The target is the Defence against restriction A C-terminal domain-containing protein, or possibly one domain of it.

Target sequence: MIFVPLLHYFKCKNQYSGSEDGMRYLLSPGKRSVPDPDGGEGAQKEEAILTVDIWPDPWALDRTDPALRRKMVFPLTDEGRAAAAEYLSSAYSTDLALWKQRPSILDCEPWSPPPKGEDAESGESK

Starting nanobody binder, numbered sequentially along the chain: QVQLQESGGGLVQAGGSLRLSCAASGTEYQFYLMGWYRQAPGKERELVAGITVVGRTNYADSVKGRFTISRDNAKNTVYLQMNSLKPEDTAVYYCAVGYGVGSFREDEFDYWGQGTQVTVSS

Predicted starting complex, target first:
Amino acid sequence: MIFVPLLHYFKCKNQYSGSEDGMRYLLSPGKRSVPDPDGGEGAQKEEAILTVDIWPDPWALDRTDPALRRKMVFPLTDEGRAAAAEYLSSAYSTDLALWKQRPSILDCEPWSPPPKGEDAESGESK
Amino acid sequence: QVQLQESGGGLVQAGGSLRLSCAASGTEYQFYLMGWYRQAPGKERELVAGITVVGRTNYADSVKGRFTISRDNAKNTVYLQMNSLKPEDTAVYYCAVGYGVGSFREDEFDYWGQGTQVTVSS
Repeated sequence: MIFVPLLHYFKCKNQYSGSEDGMRYLLSPGKRSVPDPDGGEGAQKEEAILTVDIWPDPWALDRTDPALRRKMVFPLTDEGRAAAAEYLSSAYSTDLALWKQRPSILDCEPWSPPPKGEDAESGESK
Repeated sequence: QVQLQESGGGLVQAGGSLRLSCAASGTEYQFYLMGWYRQAPGKERELVAGITVVGRTNYADSVKGRFTISRDNAKNTVYLQMNSLKPEDTAVYYCAVGYGVGSFREDEFDYWGQGTQVTVSS
């Protein structure tokens, strides 16, 4: 089964990276800004979160086609950790064909960002 | 900035069907919770149906067996299929999405649509 560290691990600001049979995942503690109802108009407060990234082998996250990446945010709580574990198990079982597709590094190249300026540009052809 | 685009509302005869859609844009994140709320005049807003990213659902008792919630995670879109509509289903229906992982309480949803009117005539 997919391993997810206990909440204390992330509260100590540790990341965890793992994989399950071709599905790579990264669990990262972090923070996001949310409105503060006690602080008046426009006030913000930080909420502790657990970010989950998943993507298929064989490349690092930033070298994987963005269309193959998935990103989720959960509260950094026991409930959020449990939901993250449930999400990882579900993502794995739902798309087995994607994860078990293990292209040889000899037959593929890592993704690179498009040239600066325009992601929708077709490049050299019109 | 997350934006929600609702569609599918309108006027329908009792016994008829409608399908609501709501697409979220402006984020790279998938949402743990998606759902539909409704508010009839003079009433408090109530949950109609909710669905988690793994497909677990919750329905108001008044719509069980008639309404079906579903989602397409790749499109960040949630749907509500409404069958066997009754005049008491008349309300503004609101799409809601969020990162909360508990129950389908209103405070678990972070973003709300502008609402779409559903009117069921007798």

All structures and outcomes here are computed predictions, and none has been tested in the laboratory.

## Variant 1: positions 99 and 102

Two substitutions in the binder's CDR3, Y to W at position 99 and G to S at position 102, give a variant that is superior to the start by the score. Y99 lay against the target's R32 and V73, while W99 rests on V73 alone. G102 had no stable contact, but serine supplies a hydroxyl that hydrogen bonds to the target's E79. That bond plausibly helps, although either substitution could account for the gain. The binder's Y32 also leaves the target's M72. This variant becomes the working design.

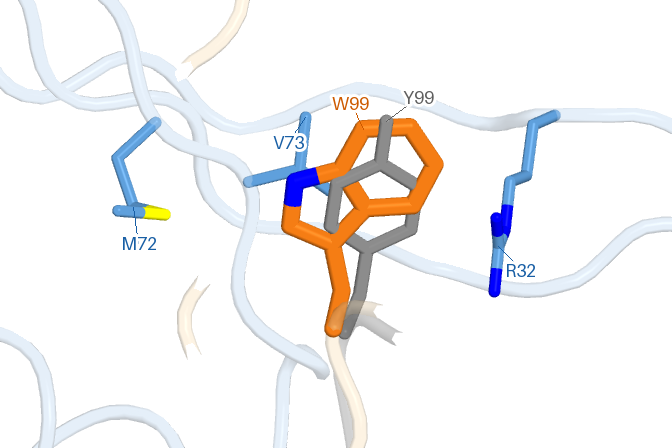
Y to W at position 99 near the target's R32, M72 and V73, with the old side chain gray, the new one orange and target residues blue. Each close-up shows one of several predicted models, with close polar atoms joined by dashes; the description keeps to bonds found in a majority of the models.

## Variant 2: positions 29 and 99

Changing Y to W at position 29, in CDR1, and W to D at position 99 is inferior by the score. Y29 spans the target's strand residues K71, M72 and V73, whereas the bulkier W29 misses M72. D99 forms a salt bridge with the target's R32 but gives up V73, and the binder's S102 loses its hydrogen bond. The new charge pair apparently cannot offset these losses. Neither substitution is kept.

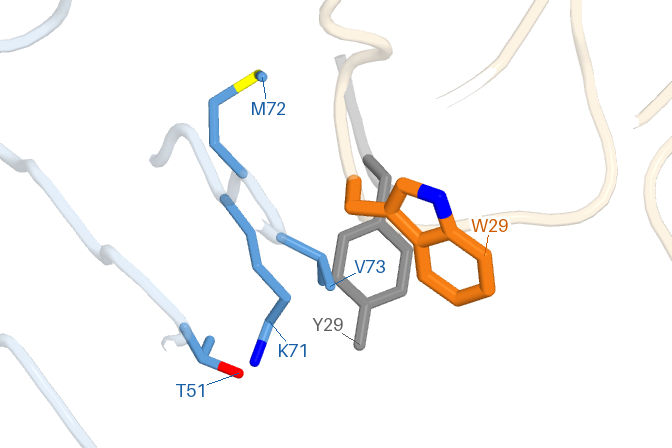
Y to W at position 29, with the target's T51, K71, M72 and V73.

## Variant 3: positions 29 and 53

With Y to A at position 29 and V to T at position 53, in CDR2, the variant is far inferior by the score. Alanine's methyl group reaches only the target's K71, while T53, similar in shape to valine, still meets the target's M72 and Y87. The missing ring is therefore the likelier cause. Elsewhere, the binder's Q30 loses its hydrogen bond to the target's Y87, and the binder's D110 approaches the like-charged target residue E47. The working design stands.

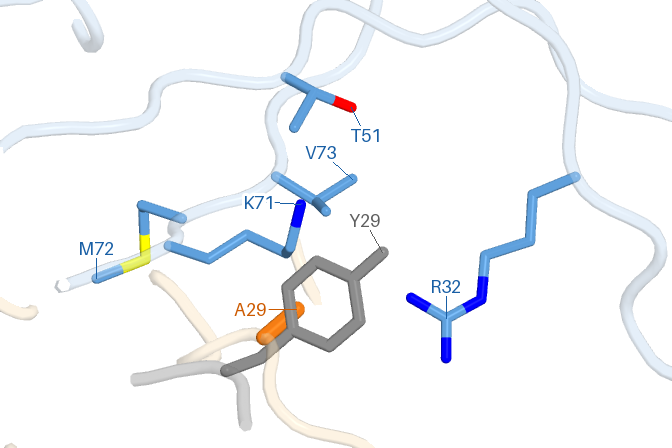
Y to A at position 29, beside the target's R32, T51, K71, M72 and V73.

## Variant 4: positions 29 and 101

The score marks Y to F at position 29, combined with V to I at position 101, as far inferior. The variant cannot be placed reliably on the target, so its contacts are unknown. Phenylalanine lacks only tyrosine's hydroxyl, and isoleucine adds one carbon where V101 nestles against the target's P75, E79 and A83. At least one of these small changes seems poorly tolerated, and both are dropped.

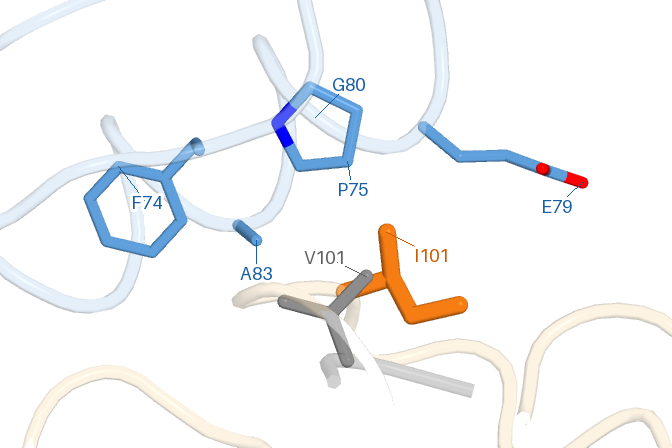
V to I at position 101, with the target's F74, P75, E79, G80 and A83.

## Variant 5: positions 29 and 102

Substituting Y to M at position 29 and S to N at position 102 yields a far inferior variant by the score, with no dependable binding mode. Methionine is hydrophobic but lacks the flat, rigid face that Y29 offers the target's strand. Asparagine can donate a hydrogen bond, though its longer reach may not suit the target's E79 as serine's does. The working design is unchanged.

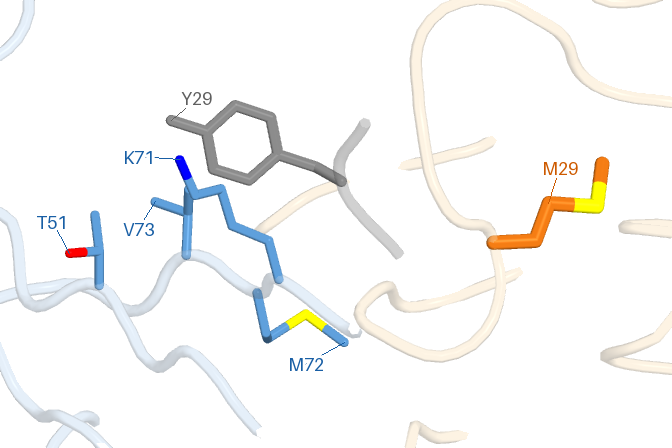
Y to M at position 29, overlaid on the working design's pose, with the target's T51, K71, M72 and V73.

## Variant 6: positions 31 and 32

In CDR1, F to L at position 31 and Y to V at position 32 are together far inferior by the score, and the complex becomes uncertain. F31 only grazes the target's M72, whereas Y32 lies on the target's F74 and A83 and hydrogen bonds to its E86. Valine has neither that reach nor a polar group, making position 32 the stronger suspect, though F31 may support the loop itself. The pair is discarded.

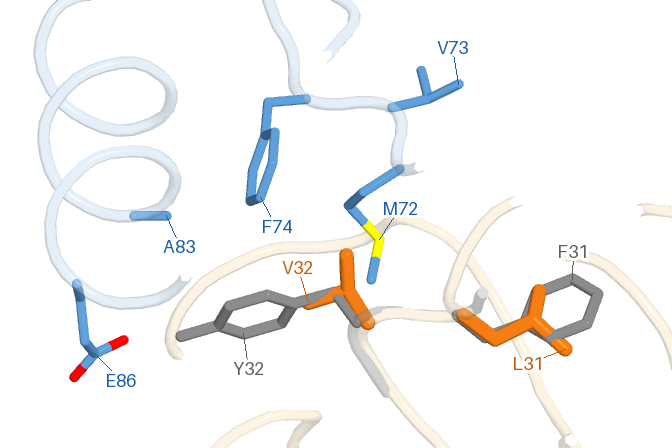
Y to V at position 32 and F to L at position 31, overlaid on the working design's pose, with the target's M72, V73, F74, A83 and E86.

## Variant 7: positions 28 and 29

A variant carrying E to G at position 28 and Y to Q at position 29 is far inferior by the score. Glycine gives up only a faint contact with the target's K71, but Q29 retains just V73 of the strand that tyrosine covered. The binder's Y32 and S102 also lose their hydrogen bonds to the target's E86 and E79. Reduced packing and a more flexible loop may together unsettle the interface. Neither change carries forward.

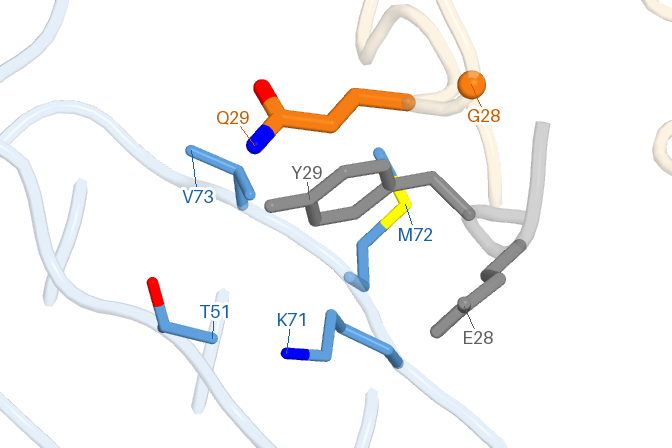
Y to Q at position 29 and E to G at position 28, near the target's T51, K71, M72 and V73.

## Variant 8: positions 32 and 102

Pairing Y to M at position 32 with S to D at position 102 is far inferior by the score, and no trustworthy pose emerges. Methionine removes the ring that lay against the target's F74 and A83. Aspartate puts a negative charge where serine bonded to the target's E79, also negative, so repulsion is a reasonable guess. The working design keeps Y32 and S102.

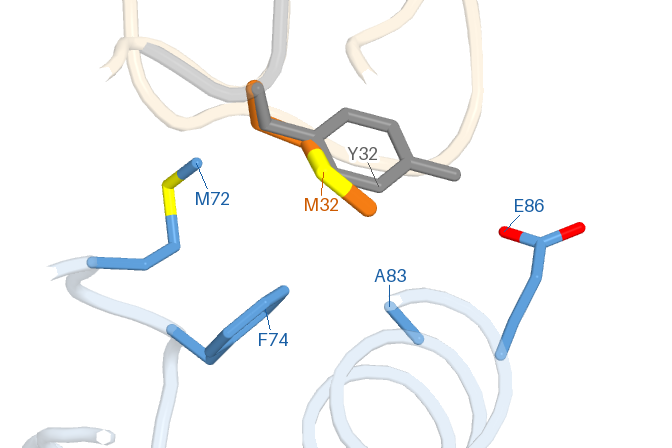
Y to M at position 32, overlaid on the working design's pose, with the target's M72, F74, A83 and E86.

## Variant 9: positions 28 and 107

Changing E to D at position 28 and D to G at position 107, in CDR3, produces a variant superior by the score. D28 brushes the target's K71 just as E28 did, and position 107 has no lasting target contact before or after. The contacts do not explain the gain, which might reflect loop shape or the removal of a negative charge. Both substitutions enter the working design.

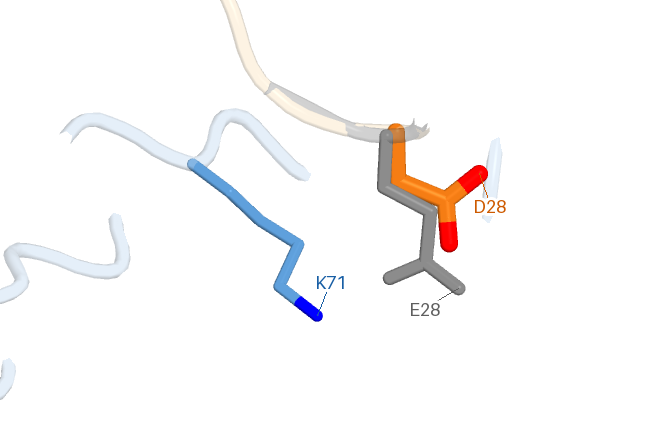
E to D at position 28, beside the target's K71.

## Variant 10: positions 29 and 101

Here Y to F at position 29 accompanies V to A at position 101, and by the score the result is far inferior. Its placement on the target is unresolved. Alanine would fill less of the space by the target's P75, E79 and A83. Valine may be just the size that fits, but F29 was also present when isoleucine was tried and could explain both outcomes. The working design retains Y29 and V101.

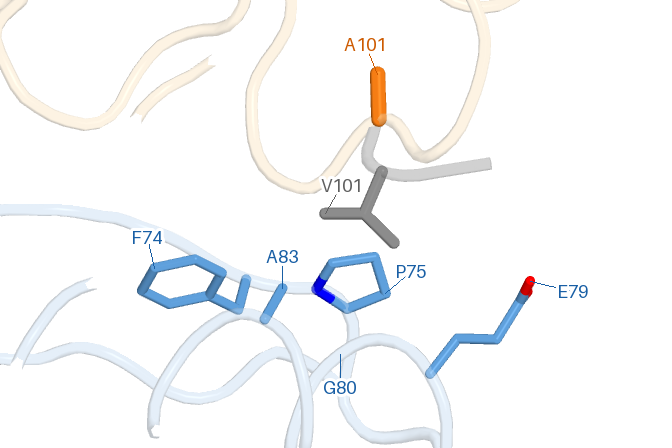
V to A at position 101, overlaid on the working design's pose, with the target's F74, P75, E79, G80 and A83.

## Variant 11: positions 29 and 53

The combination of Y to D at position 29 and V to R at position 53 is far inferior by the score and has no reliable pose. Both substitutions put charges where neutral side chains were packed, Y29 along the target's strand and V53 against its M72 and Y87. Stripping water from charged groups is costly, which may explain the result. Both are set aside.

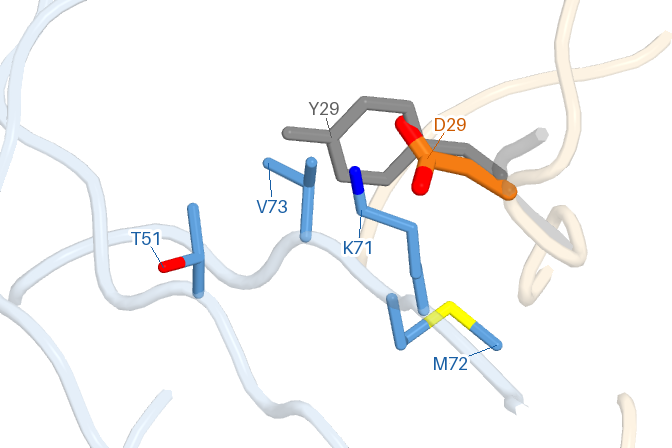
Y to D at position 29, overlaid on the working design's pose, with the target's T51, K71, M72 and V73.

## Variant 12: positions 28 and 29

By the score, D to Y at position 28 with Y to M at position 29 is far inferior, and the binder's position on the target is unclear. D28 hardly met the target's K71, and a tyrosine there apparently cannot stand in for the one lost next door. M29 has now fared poorly with different partners, suggesting that it is a liability. The working design stays as it is.

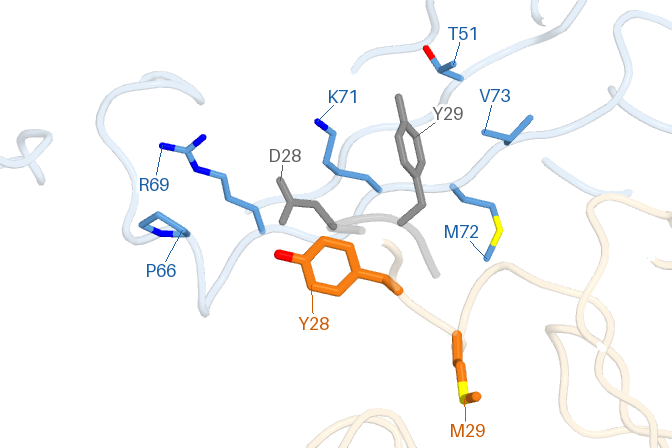
Y to M at position 29 and D to Y at position 28, overlaid on the working design's pose, with the target's T51, P66, R69, K71, M72 and V73.

## Variant 13: positions 30 and 32

Substituting Q to E at position 30 and Y to W at position 32 makes the variant superior by the score. Like Q30, E30 forms a backbone hydrogen bond with the target's K71, lies on M72 and hydrogen bonds to Y87. It adds packing on Y87 and, through its negative charge, a salt bridge to the target's R70.

W32 keeps the target's F74 and A83 covered and rests against E86 instead of hydrogen bonding to it. A broad ring may thus matter more here than a hydroxyl, although the two substitutions cannot be credited separately. This variant becomes the working design.

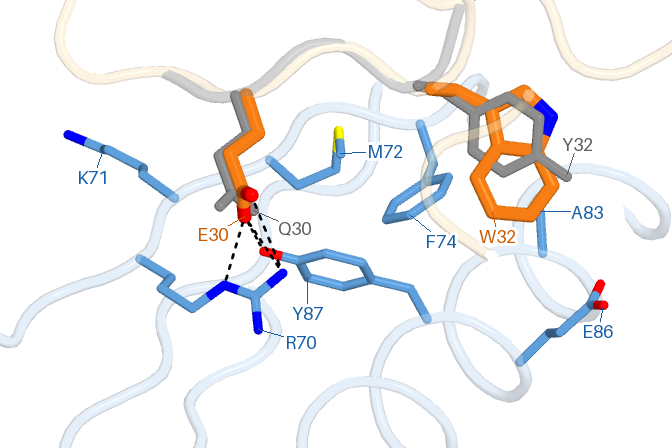
Q to E at position 30 and Y to W at position 32, among the target's R70, K71, M72, F74, A83, E86 and Y87.

## Variant 14: positions 30 and 53

With E to Y at position 30 and V to L at position 53, the variant is far inferior by the score and lacks a credible pose. Tyrosine cannot reproduce the salt bridge to the target's R70. Both original residues also touch the target's M72 and Y87, so enlarging them together may crowd that patch. Neither substitution is adopted.

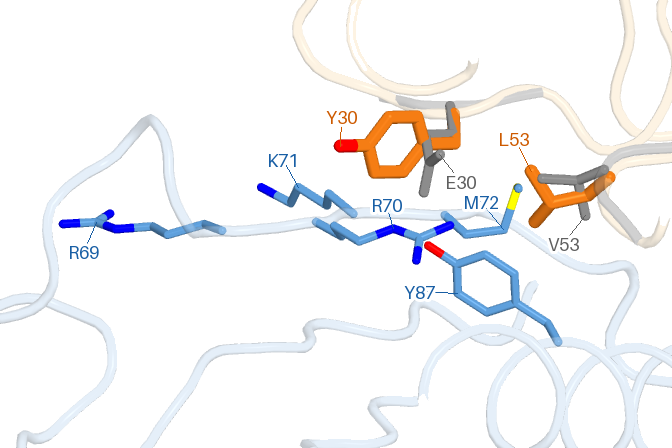
E to Y at position 30 and V to L at position 53, overlaid on the working design's pose, with the target's R69, R70, K71, M72 and Y87.

## Variant 15: positions 29 and 31

Changing Y to H at position 29 and F to Y at position 31 proves far inferior by the score. The smaller, more polar histidine ring meets the target's K71 and V73 but misses M72, which Y31, like F31, only skims. The binder's D28 gains a salt bridge to the target's K71, while its D110 loses one to the target's R32. Incomplete coverage of the strand is again a plausible cause, and the working design remains.

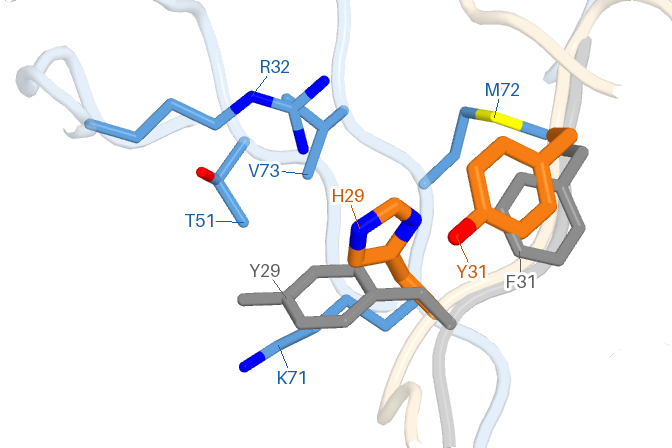
Y to H at position 29 and F to Y at position 31, with the target's R32, T51, K71, M72 and V73.

## Variant 16: positions 53 and 105

A variant with V to I at position 53 and R to S at position 105, in CDR3, is about level with the working design by the score. I53 preserves valine's contacts with the target's M72 and Y87, and neither residue at position 105 engages the target steadily. The binder's E30 loses its salt bridge to the target's R70 and its packing on Y87, so these may be dispensable. With no clear gain, the substitutions are not kept.

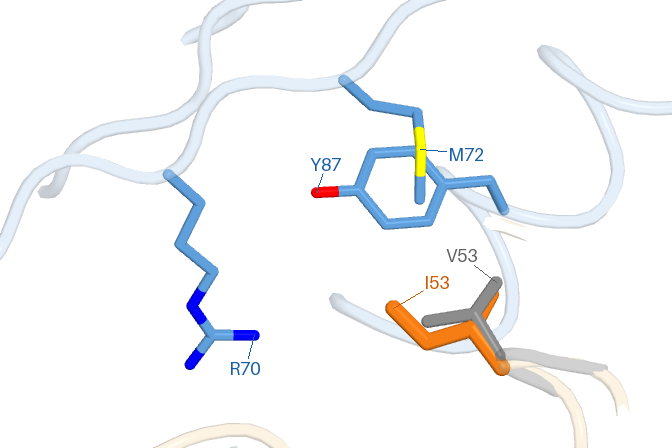
V to I at position 53, near the target's R70, M72 and Y87.

## Variant 17: positions 53 and 99

When V to I at position 53 is joined by W to L at position 99, the variant is far inferior by the score. I53 again meets the target's M72 and Y87. In the working design W99 now touches the target's R32 as well as V73, and L99 touches both too. However, the binder's Y29 and E30 leave the target's M72, and E30 loses its hydrogen bond to Y87. New contacts from the binder's D28 and W32 do not appear to compensate.

Because I53 was tolerated before, leucine is the likelier cause, perhaps because a large ring helps seat the whole binder. The working design is retained.

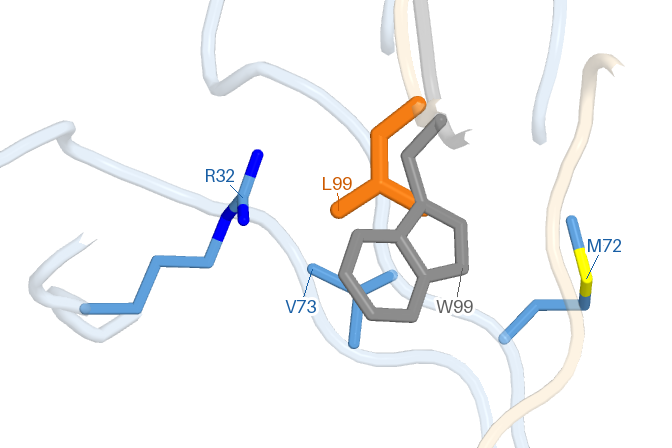
W to L at position 99, with the target's R32, M72 and V73.

## Variant 18: positions 56 and 110

Together, R to L at position 56, in CDR2, and D to R at position 110, in CDR3, are far inferior by the score. The binder's R56 and D110 formed salt bridges with the target's E86 and R32, respectively. L56 finds no stable partner, while R110 turns to the target's V34 and E47, forming a salt bridge with the latter. The binder's Y29, E30 and S102 each lose a contact, suggesting that the original charge pairs help hold it in register. Both substitutions are rejected.

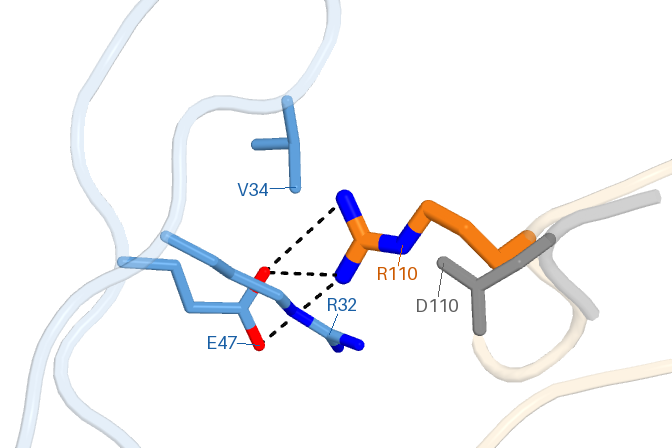
D to R at position 110, with the target's R32, V34 and E47.

## The best design and what the target favors

Variant 13 is the best design overall, far superior to the start by the score and with a confidently predicted interface. It carries D28, E30, W32, W99, S102 and G107.

Final sequence: QVQLQESGGGLVQAGGSLRLSCAASGTDYEFWLMGWYRQAPGKERELVAGITVVGRTNYADSVKGRFTISRDNAKNTVYLQMNSLKPEDTAVYYCAVGWGVSSFREGEFDYWGQGTQVTVSS

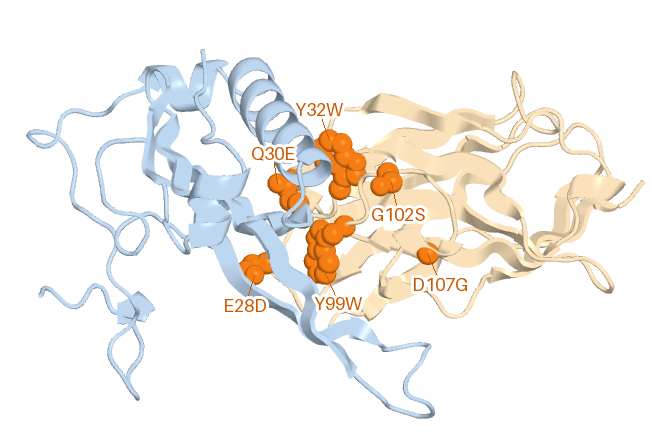
The whole final complex, with the target pale blue, the binder pale orange and side chains that differ from the start as orange spheres.

The predictions favor a binder that covers both the target's strand around K71 to F74 and the helix from E79 to S90. Tyrosine at binder position 29 spans the strand, and every variant replacing it is inferior, although each also carries another substitution. Large aromatic rings suit positions 32 and 99, with tryptophan at both in the best design. Compact hydrophobic residues complete the packing: valine or isoleucine at 53, and valine at 54, against the target's E86 and S90, and at 101.

Around this core, the predictions favor matched polar partners: binder E30 with target R70 and Y87, binder R56 with target E86, binder S102 with target E79, and binder D110 with target R32. They disfavor losing the rings at 29, 32 or 99, placing charges in packed positions, setting an acid opposite the target's E79, and trading established contacts for a new salt bridge.